How does a small helical protein grip a surface that mixes charged side chains with hydrocarbon? Burying hydrocarbon is generally favorable, but burying a charge is costly unless it finds a partner. Our example is 7,8-dihydroneopterin aldolase from an Actinomycetes bacterium, faced by a 68-residue minibinder. All structures and effects on binding here are computed, not measured.

Target: MDRITIRGLVARTSVGVSTEERARPQTVVIDIVIEADLAPAGRSDDLADTISYSEVTAEVAGLVASSSASLLEHLAERIATELLARHDARNVVVEIGKEPPPVPQDVAGISVRIERPGAPEV

Starting binder: SESPEEKANRIYIEEDKEILERLLARLARLLKEYRESGGKPDAELEYEIRKTMLIIVFIAQQIREYMQ

Predicted complex (target, then binder):
Amino acid sequence: MDRITIRGLVARTSVGVSTEERARPQTVVIDIVIEADLAPAGRSDDLADTISYSEVTAEVAGLVASSSASLLEHLAERIATELLARHDARNVVVEIGKEPPPVPQDVAGISVRIERPGAPEV
Amino acid sequence: SESPEEKANRIYIEEDKEILERLLARLARLLKEYRESGGKPDAELEYEIRKTMLIIVFIAQQIREYMQ
């Protein structure tokens, strides 16, 4: 399946279970994969035939900046739902993690990754 | 005297400086791996370096905003 990939979108959001986490904007890093048939746009060279990565990036950044959530899972779900509602995607994958990782151990990173299919063709 | 906003900004700057120090240490470790790969890192190592650099820039910009 053809895909559009956006990696390493850094944004600020109010996410977390504690009052302190939500009172101060948190830094999150977001990766997005949108699966769609890209052959029409490849043939036509017409933006109307593709999913605009510029629009996706702006939509996700805006949604995240205005969000307040306890869980990264909820924020990821909202992102996936929004992308599927606005774009003709067959599948979306959303990965989101906090920076710094919210654990005392020395880890490379902690993230939530979800995958959500689009509506059936019929 | 210091306003509540000025006090919060000073605290946030110190927290972001600590985060920056950890990110710089992470970047140093990743660059060591890059050098040890002979300049041919796999795609995941290359992404981790780029991501770490983007986060560093983002935090530095936040510090600048707080210092207004």
């Amino acid at each position: 399946m053809d895909r559009i990939t956006i990696r390493g979108l850094v944004a600020r959001t109010s996410v977390g279970v504690s009052t302190e986490e939500r009172a101060r904007p948190q830094t999150v890093v977001i990766d997005i994969v949108i699966e769609a048939d890209l052959a029409p746009a490849g043939r036509s060279d017409d933006l109307a035939d593709t999913i605009s990565y510029s629009e996706v990036t702006a939509e996700v950044a805006g949604l995240v900046a205005s969000s307040s959530a306890s869980l990264l899972e909820h924020l990821a779900e909202r992102i996936a739902t929004e992308l599927l509602a606005r774009h003709d995607a067959r599948n979306v994958v959303v990965e989101i993690g906090k920076e710094p990782p919210p654990v005392p151990q020395d880890v490379a990173g902690i993230s939530v990754r979800i995958e959500r299919p689009g509506a059936p063709e019929v | 005297s210091e306003s509540p906003e000025e006090k919060a900004n000073r605290i946030y700057i110190e927290e972001d400086k600590e985060i920056l120090e950890r990110l710089l240490a992470r970047l140093a470790r990743l660059l060591k791996e890059y050098r040890e790969s002979g300049g041919k890192p796999d795609a995941e190592l290359e992404y981790e370096i780029r991501k770490t650099m983007l986060i560093i820039v983002f935090i530095a910009q936040q510090i600048r905003e707080y210092m207004q």

The binder's first helix lies along the target's loops at Arg24 and Pro100, and its second crosses strands bearing Arg7, Val10, Arg12, Thr27 and Val29. Each round modifies the baseline, the best design so far. Changed residues are always the binder's, and the partners they touch are the target's.

Round 1 changes Tyr12 to Asn and Glu15 to Asp. Tyr12 rests against Arg24, with which Glu15 forms a salt bridge. This binder is predicted to be stronger and becomes the baseline. Asn12 lies against Pro25, Asp15 only grazes Arg24, and the binder's Asp16 switches its bridge from Arg24 to Arg12. Shorter side chains may let the helix settle differently, although bridges from the binder's Glu44 and Glu65 disappear.

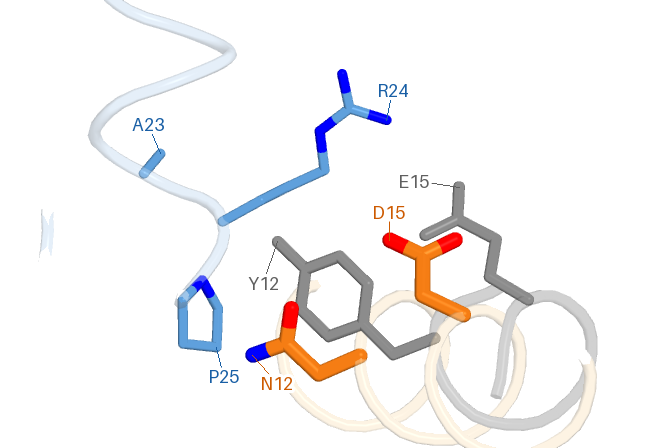
Tyr12 to Asn and Glu15 to Asp near Ala23, Arg24 and Pro25, with old side chains gray, new ones orange and target residues blue. Here and below, any dashes link polar atoms that lie close in one sampled model; the text follows the consensus of the predictions, so the two can differ.

Round 2 changes Asp15 to Gly, Ile19 to Asp and Ile55 to Val. Asp15 grazes Arg24, Ile19 touches Pro100, and Ile55 meets Val29 and Glu99. With these in place, predicted binding is stronger, and all are kept. Asp19 retains Pro100 and joins the binder's Asp16 in bridging to Arg24, while Val55 meets Val10 and Glu99. Surrounding an arginine with carboxylates plausibly helps.

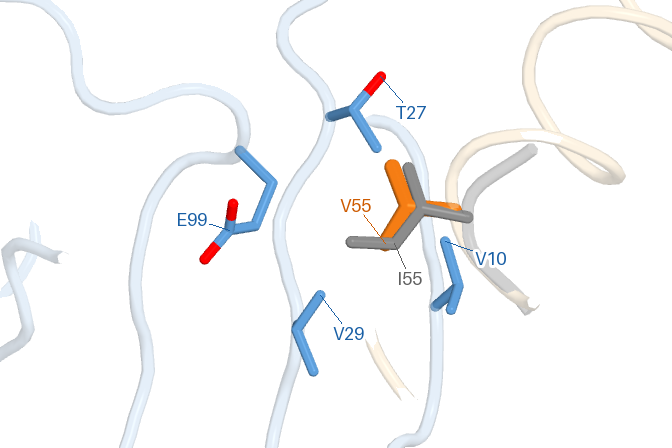
Ile55 to Val beside Val10, Thr27, Val29 and Glu99.

Round 3 changes Asp19 to Leu and Leu23 to Val. Both old residues touch Pro100, and Asp19 also pairs with Arg24. Modelled affinity falls sharply, and no reliable pose emerges. Leucine cannot form the salt bridge, and valine may not reach the proline.

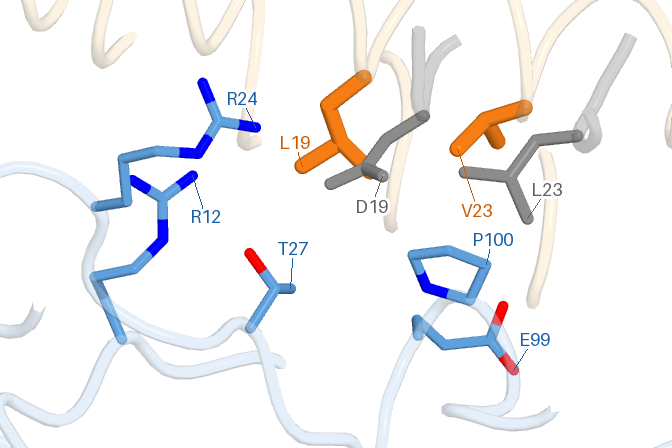
Asp19 to Leu and Leu23 to Val near Arg12, Arg24 and Pro100.

Round 4 changes Arg22 to Gln and Phe58 to Tyr. Arg22 touches Pro100 and hydrogen-bonds to the Pro101 backbone; Phe58 covers Val10, Ala11, Arg12 and Thr27. The pair leaves the complex's predicted stability about unchanged, so the baseline stays. Gln22 keeps only Pro100, and Tyr58 covers the same patch. Both the added hydroxyl and the missing bond seem tolerable.

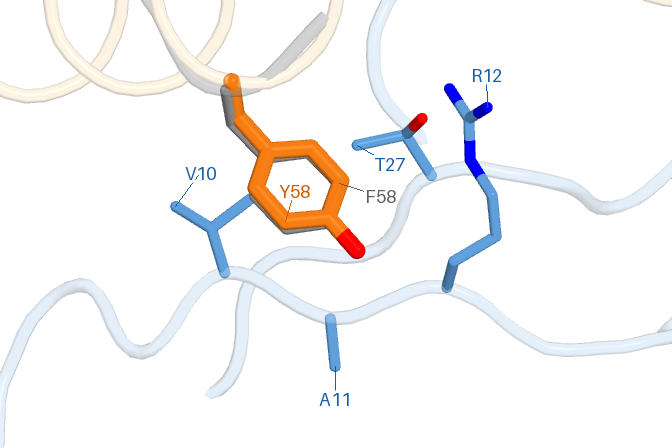
Phe58 to Tyr beside Val10, Ala11, Arg12 and Thr27.

Round 5 changes Lys51 to Glu, Phe58 to Tyr and Ile59 to Met. Lys51 lies on Val29 and pairs with Glu99, Phe58 covers its patch, and Ile59 skims Arg12 and Thr27. This binder is predicted to be far weaker, with no dependable placement. Since Tyr58 is tolerated in round 4, suspicion falls on setting Glu51 against the like-charged Glu99, though Met59 may contribute.

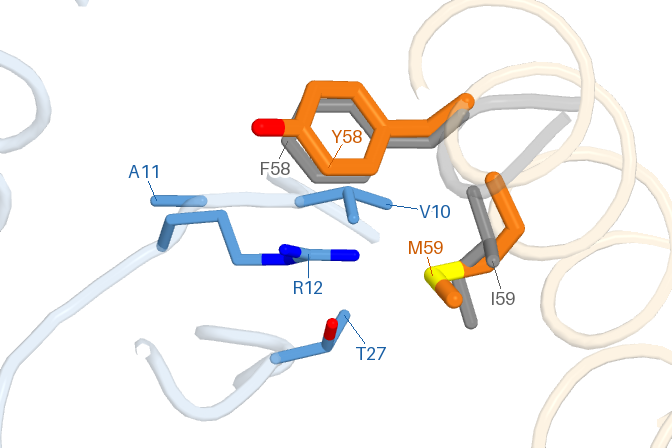
Phe58 to Tyr and Ile59 to Met near Val10, Arg12 and Thr27, overlaid on the earlier design's pose.

Round 6 changes only Ala8, which has no lasting partner, to Gln. Computed binding is stronger, and the change is kept. Gln8 hydrogen-bonds to the Ala23 backbone, so the likely benefit is a polar side chain long enough to reach the target.

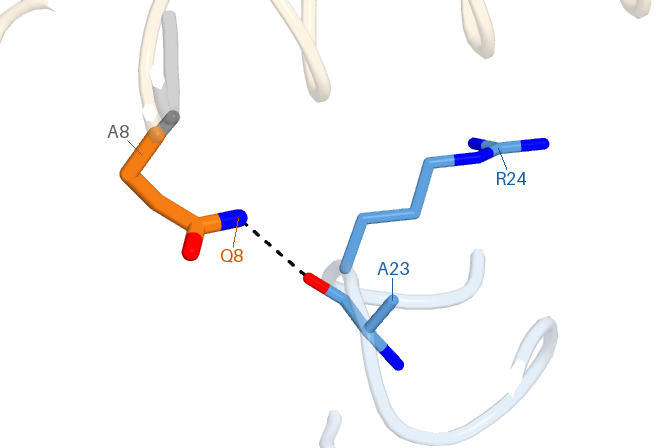
Ala8 to Gln near Ala23 and Arg24.

Round 7 changes Glu14 to Lys and Arg22 to Val. Glu14 has no steady partner; Arg22 touches Pro100 and now bonds to the backbones of Pro101 and Val103. Predicted affinity rises, giving a new baseline. Lys14 also lacks a partner, and Val22 keeps only Pro100. The contacts do not explain the gain, but those hydrogen bonds again look dispensable.

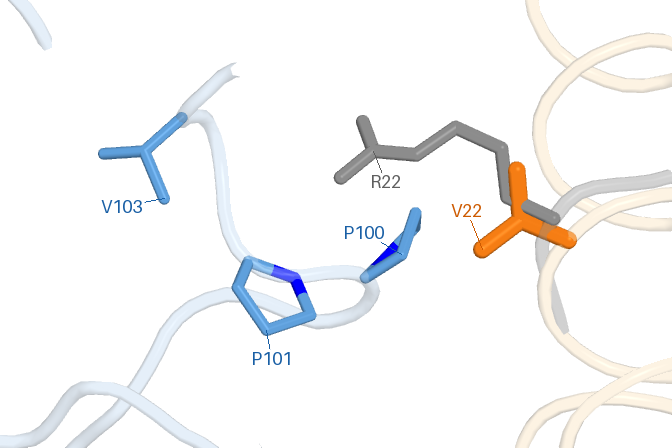
Arg22 to Val beside Pro100, Pro101 and Val103.

Round 8 changes Asn12 to Tyr and Phe58 to Met. Asn12 brushes Ala23, Arg24 and Pro25, while Phe58 still spans Val10, Ala11, Arg12 and Thr27. The pair destabilizes the modelled complex and is dropped. Tyr12 lies on Arg24 and Pro25, Met58 retains Val10 and Arg12, and hydrogen bonds from the binder's Gln8, Gly15 and Tyr66 vanish. Bulk at position 12 may displace the helix, echoing round 1.

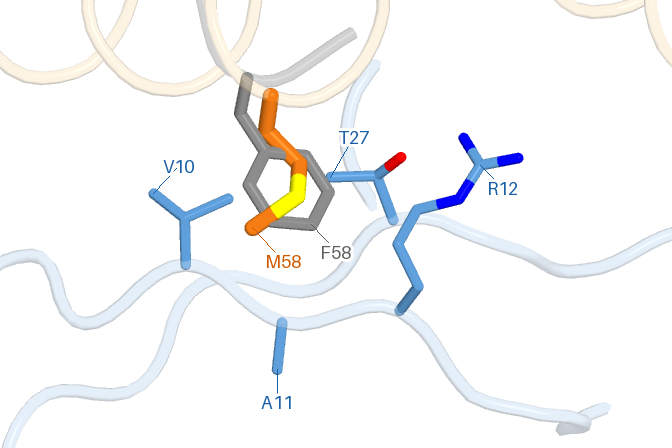
Phe58 to Met beside Val10, Ala11, Arg12 and Thr27.

Round 9 changes Tyr47 to Phe, Phe58 to Val, Ile59 to Val and Ala60 to Arg. Tyr47 lies on Arg7 and hydrogen-bonds to Asp31 and the Gly8 backbone. Phe58 covers its patch, Ile59 skims Arg12 and Thr27, and Ala60 has no partner. This binder is predicted to be stronger, and all four changes carry forward. Phe47 rests on Arg7 and Gly8, Val58 on Val10 and Arg12, and positions 59 and 60 gain nothing. The binder's Gln8, Asn12 and Val55 settle against Ala23, Arg24 and Thr27, respectively, suggesting a closer fit. The hydrogen bonds lost in round 8 vanish here too, so their loss alone hardly explains that result.

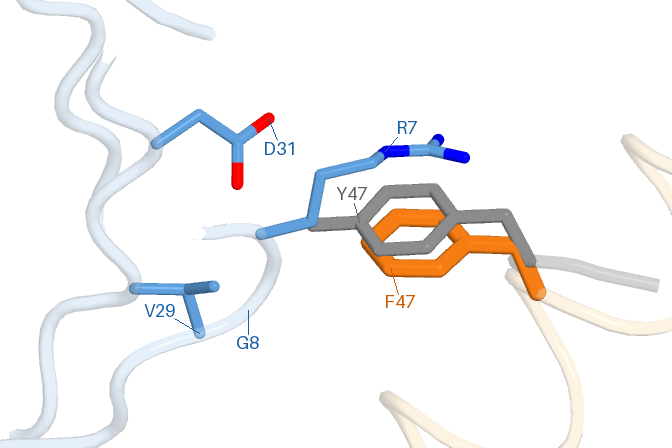
Tyr47 to Phe near Arg7, Gly8, Val29 and Asp31.

Round 10 changes Asn12 to Tyr, Glu44 to Gly, Val59 to Pro and Tyr66 to Asp. Asn12 rests on Arg24; the others lightly touch Arg7 (Glu44), Arg12 and Thr27 (Val59), and Arg12 and Pro25 (Tyr66). Predicted binding is much weaker, and the pose is uncertain. Proline and glycine both disfavor helices, so the second helix itself may suffer.

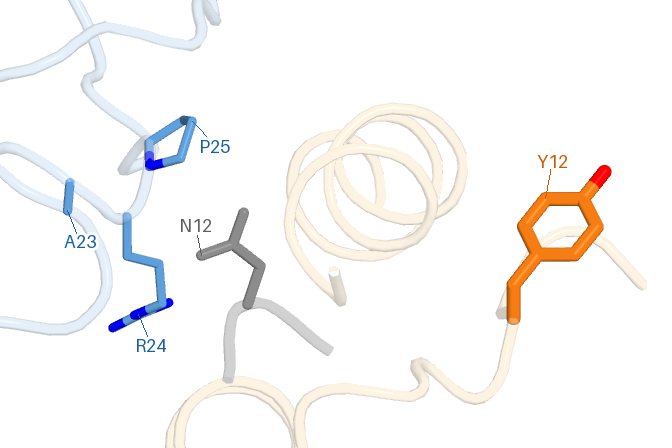
Asn12 to Tyr near Ala23, Arg24 and Pro25, overlaid on the earlier design's pose.

Round 11 changes Asp19 to Ser and Val58 to Ile. Asp19 bridges to Arg24 and touches Pro100; Val58 meets Val10 and Arg12. Computed affinity falls, and the baseline holds. Ile58 keeps the same partners, whereas Ser19 keeps only Pro100, making the missing salt bridge the likelier cause.

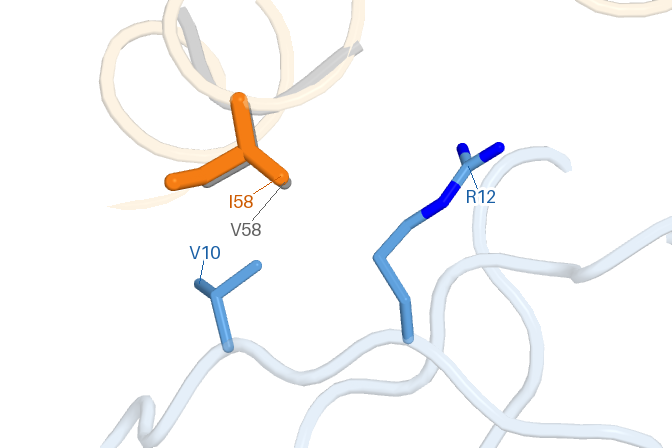
Val58 to Ile beside Val10 and Arg12.

Round 12 changes Asn12 to Gln, Val22 to Ile, Leu54 to Val and Val59 to Tyr. Asn12 touches Arg24 and Val22 touches Pro100, while Leu54 skims Gly8 and Val10, and Val59 skims Arg12 and Thr27. The set greatly destabilizes the predicted complex. Yet Gln12 adds Pro25, Ile22 keeps Pro100, Val54 meets Val10, and Tyr59 hydrogen-bonds to Thr27 and the Glu99 backbone. The binder's Val55 loses Thr27, so the large ring may be wedging the surfaces apart.

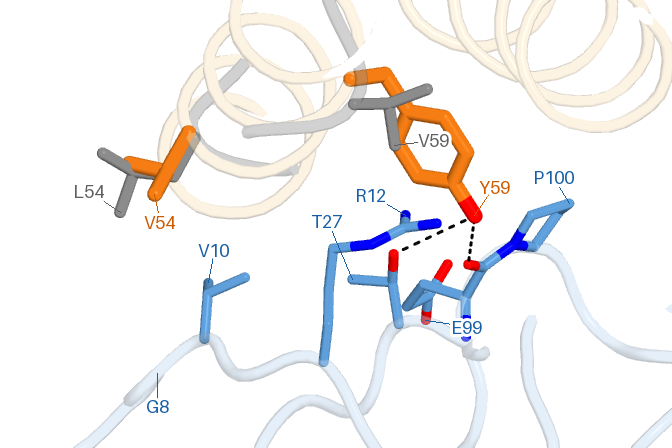
Val59 to Tyr and Leu54 to Val near Gly8, Val10, Thr27 and Glu99.

Round 13 changes Asp16 to Asn and Tyr66 to Phe. Asp16 bridges to Arg12 and Arg24, and Tyr66 grazes Arg12 and Pro25. This binder is predicted to be far weaker. Asn16 offers just a hydrogen bond to Arg24, and Phe66 brushes only Pro25. Asparagine keeps aspartate's shape, so the lost charge is the leading suspect.

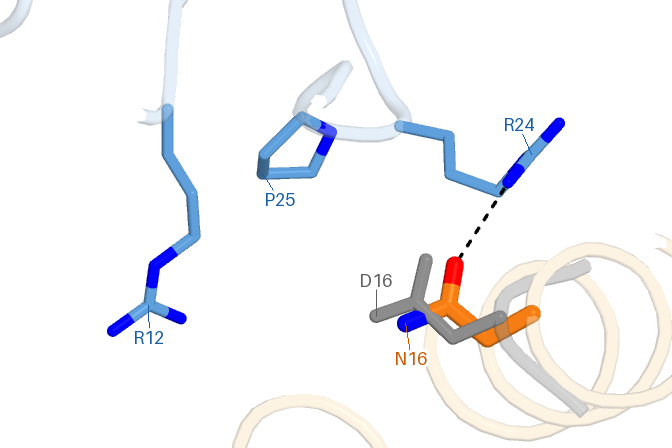
Asp16 to Asn near Arg12, Arg24 and Pro25.

Round 14 changes Arg26 to Glu, Glu36 to Ala, Asp42 to Ser and Gln62 to Ala. Arg26 pairs with Glu99, Gln62 rests on Arg12, and the other two have no steady partners. Modelled binding is stronger, and this becomes the baseline. Ala62 merely brushes Arg12, and the rest make no lasting contact. The contacts leave the gain unexplained, but the bridge from Arg26 appears expendable.

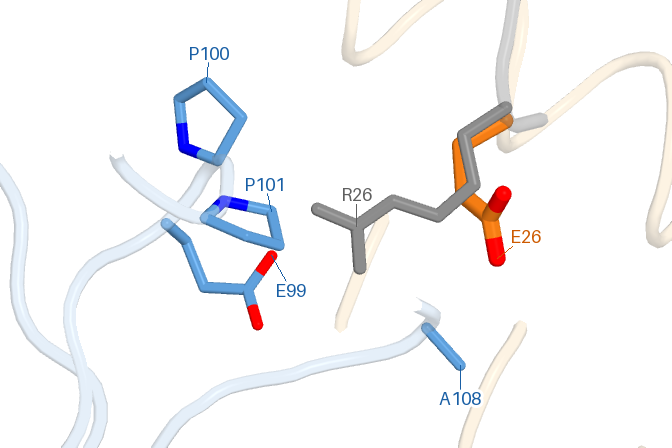
Arg26 to Glu near Glu99, Pro100, Pro101 and Ala108.

Round 15 changes Asn12 to Phe, Asp19 to Leu, Phe47 to His and Val55 to Ala. Asn12 touches Arg24, Asp19 holds Arg24 and Pro100, Phe47 covers Arg7 and Gly8, and Val55 meets Val10 and Glu99. Predicted affinity plunges, leaving no trustworthy pose. Removing a salt bridge while thinning the nonpolar contacts probably compounds the damage.

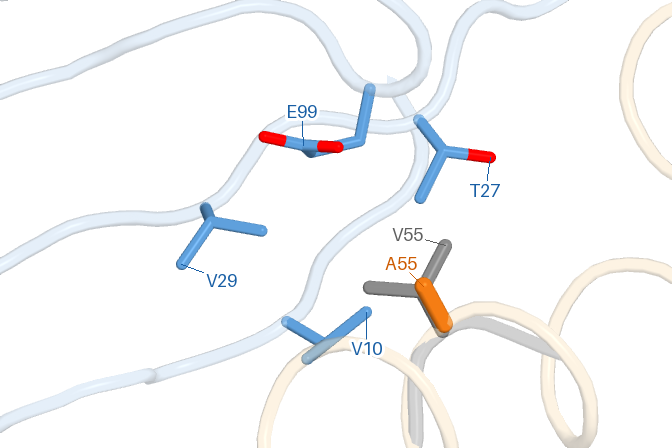
Val55 to Ala near Val10, Thr27, Val29 and Glu99, overlaid on the earlier design's pose.

Round 16 changes only Asp16, the partner of Arg12 and Arg24, to Trp. This destabilizes the computed complex and is dropped. Trp16 lies on Arg24 and Pro25 and bonds to the Pro25 backbone, while the binder's Glu65 takes up Arg12. These contacts apparently cannot fully replace a carboxylate between the arginines.

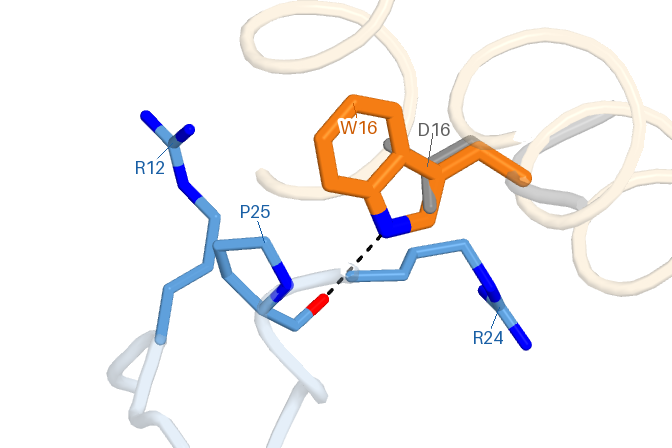
Asp16 to Trp beside Arg12, Arg24 and Pro25.

Round 17 changes Phe47 to Arg and Leu54 to Ile. Phe47 covers Arg7 and Gly8, and Leu54 skims Gly8 and Val10. This binder is predicted to be weaker, so the baseline stands. Ile54 meets Val10, but Arg47 scarcely reaches Arg7. Losing the ring and bringing like charges together probably both hurt.

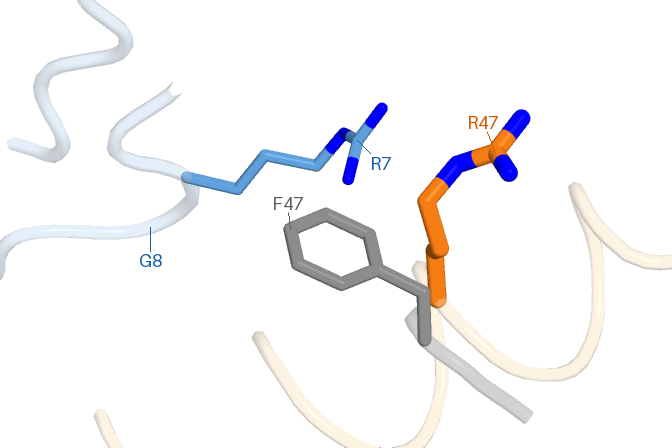
Phe47 to Arg near Arg7 and Gly8.

The best design overall comes from round 14. It has a confidently modelled interface and is predicted to bind far better than the start.

Best binder: SESPEEKQNRINIKGDKEDLEVLLAELARLLKEYRASGGKPSAELEFEIRKTMLVIVVVRQAIREYMQ

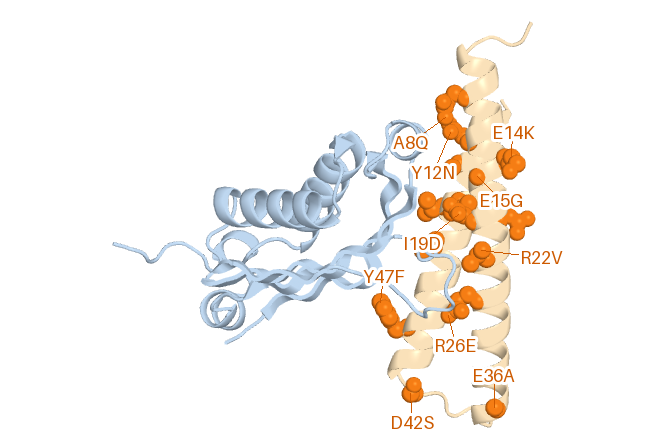
The whole final complex, target pale blue and binder pale orange, with side chains that differ from the start as orange spheres.

For this target, the predictions favor acidic binder residues at position 16, facing Arg12 and Arg24, and at 19, facing Arg24. Other charge pairs join the binder's Lys51 to Glu99 and its Glu44 to Arg7. They also favor nonpolar contacts: Val22 and Leu23 on the target's Pro100, Phe47 over Arg7 and Gly8, and Val55 and Val58 around Val10. A small polar Asn12 suits the edge of Arg24.

The predictions argue against removing either aspartate, most directly at 16. More tentatively, since these changes come in groups, they disfavor bulk at 12 or 59, proline within the second helix, and like charges facing the target's Glu99 from position 51 or its Arg7 from position 47.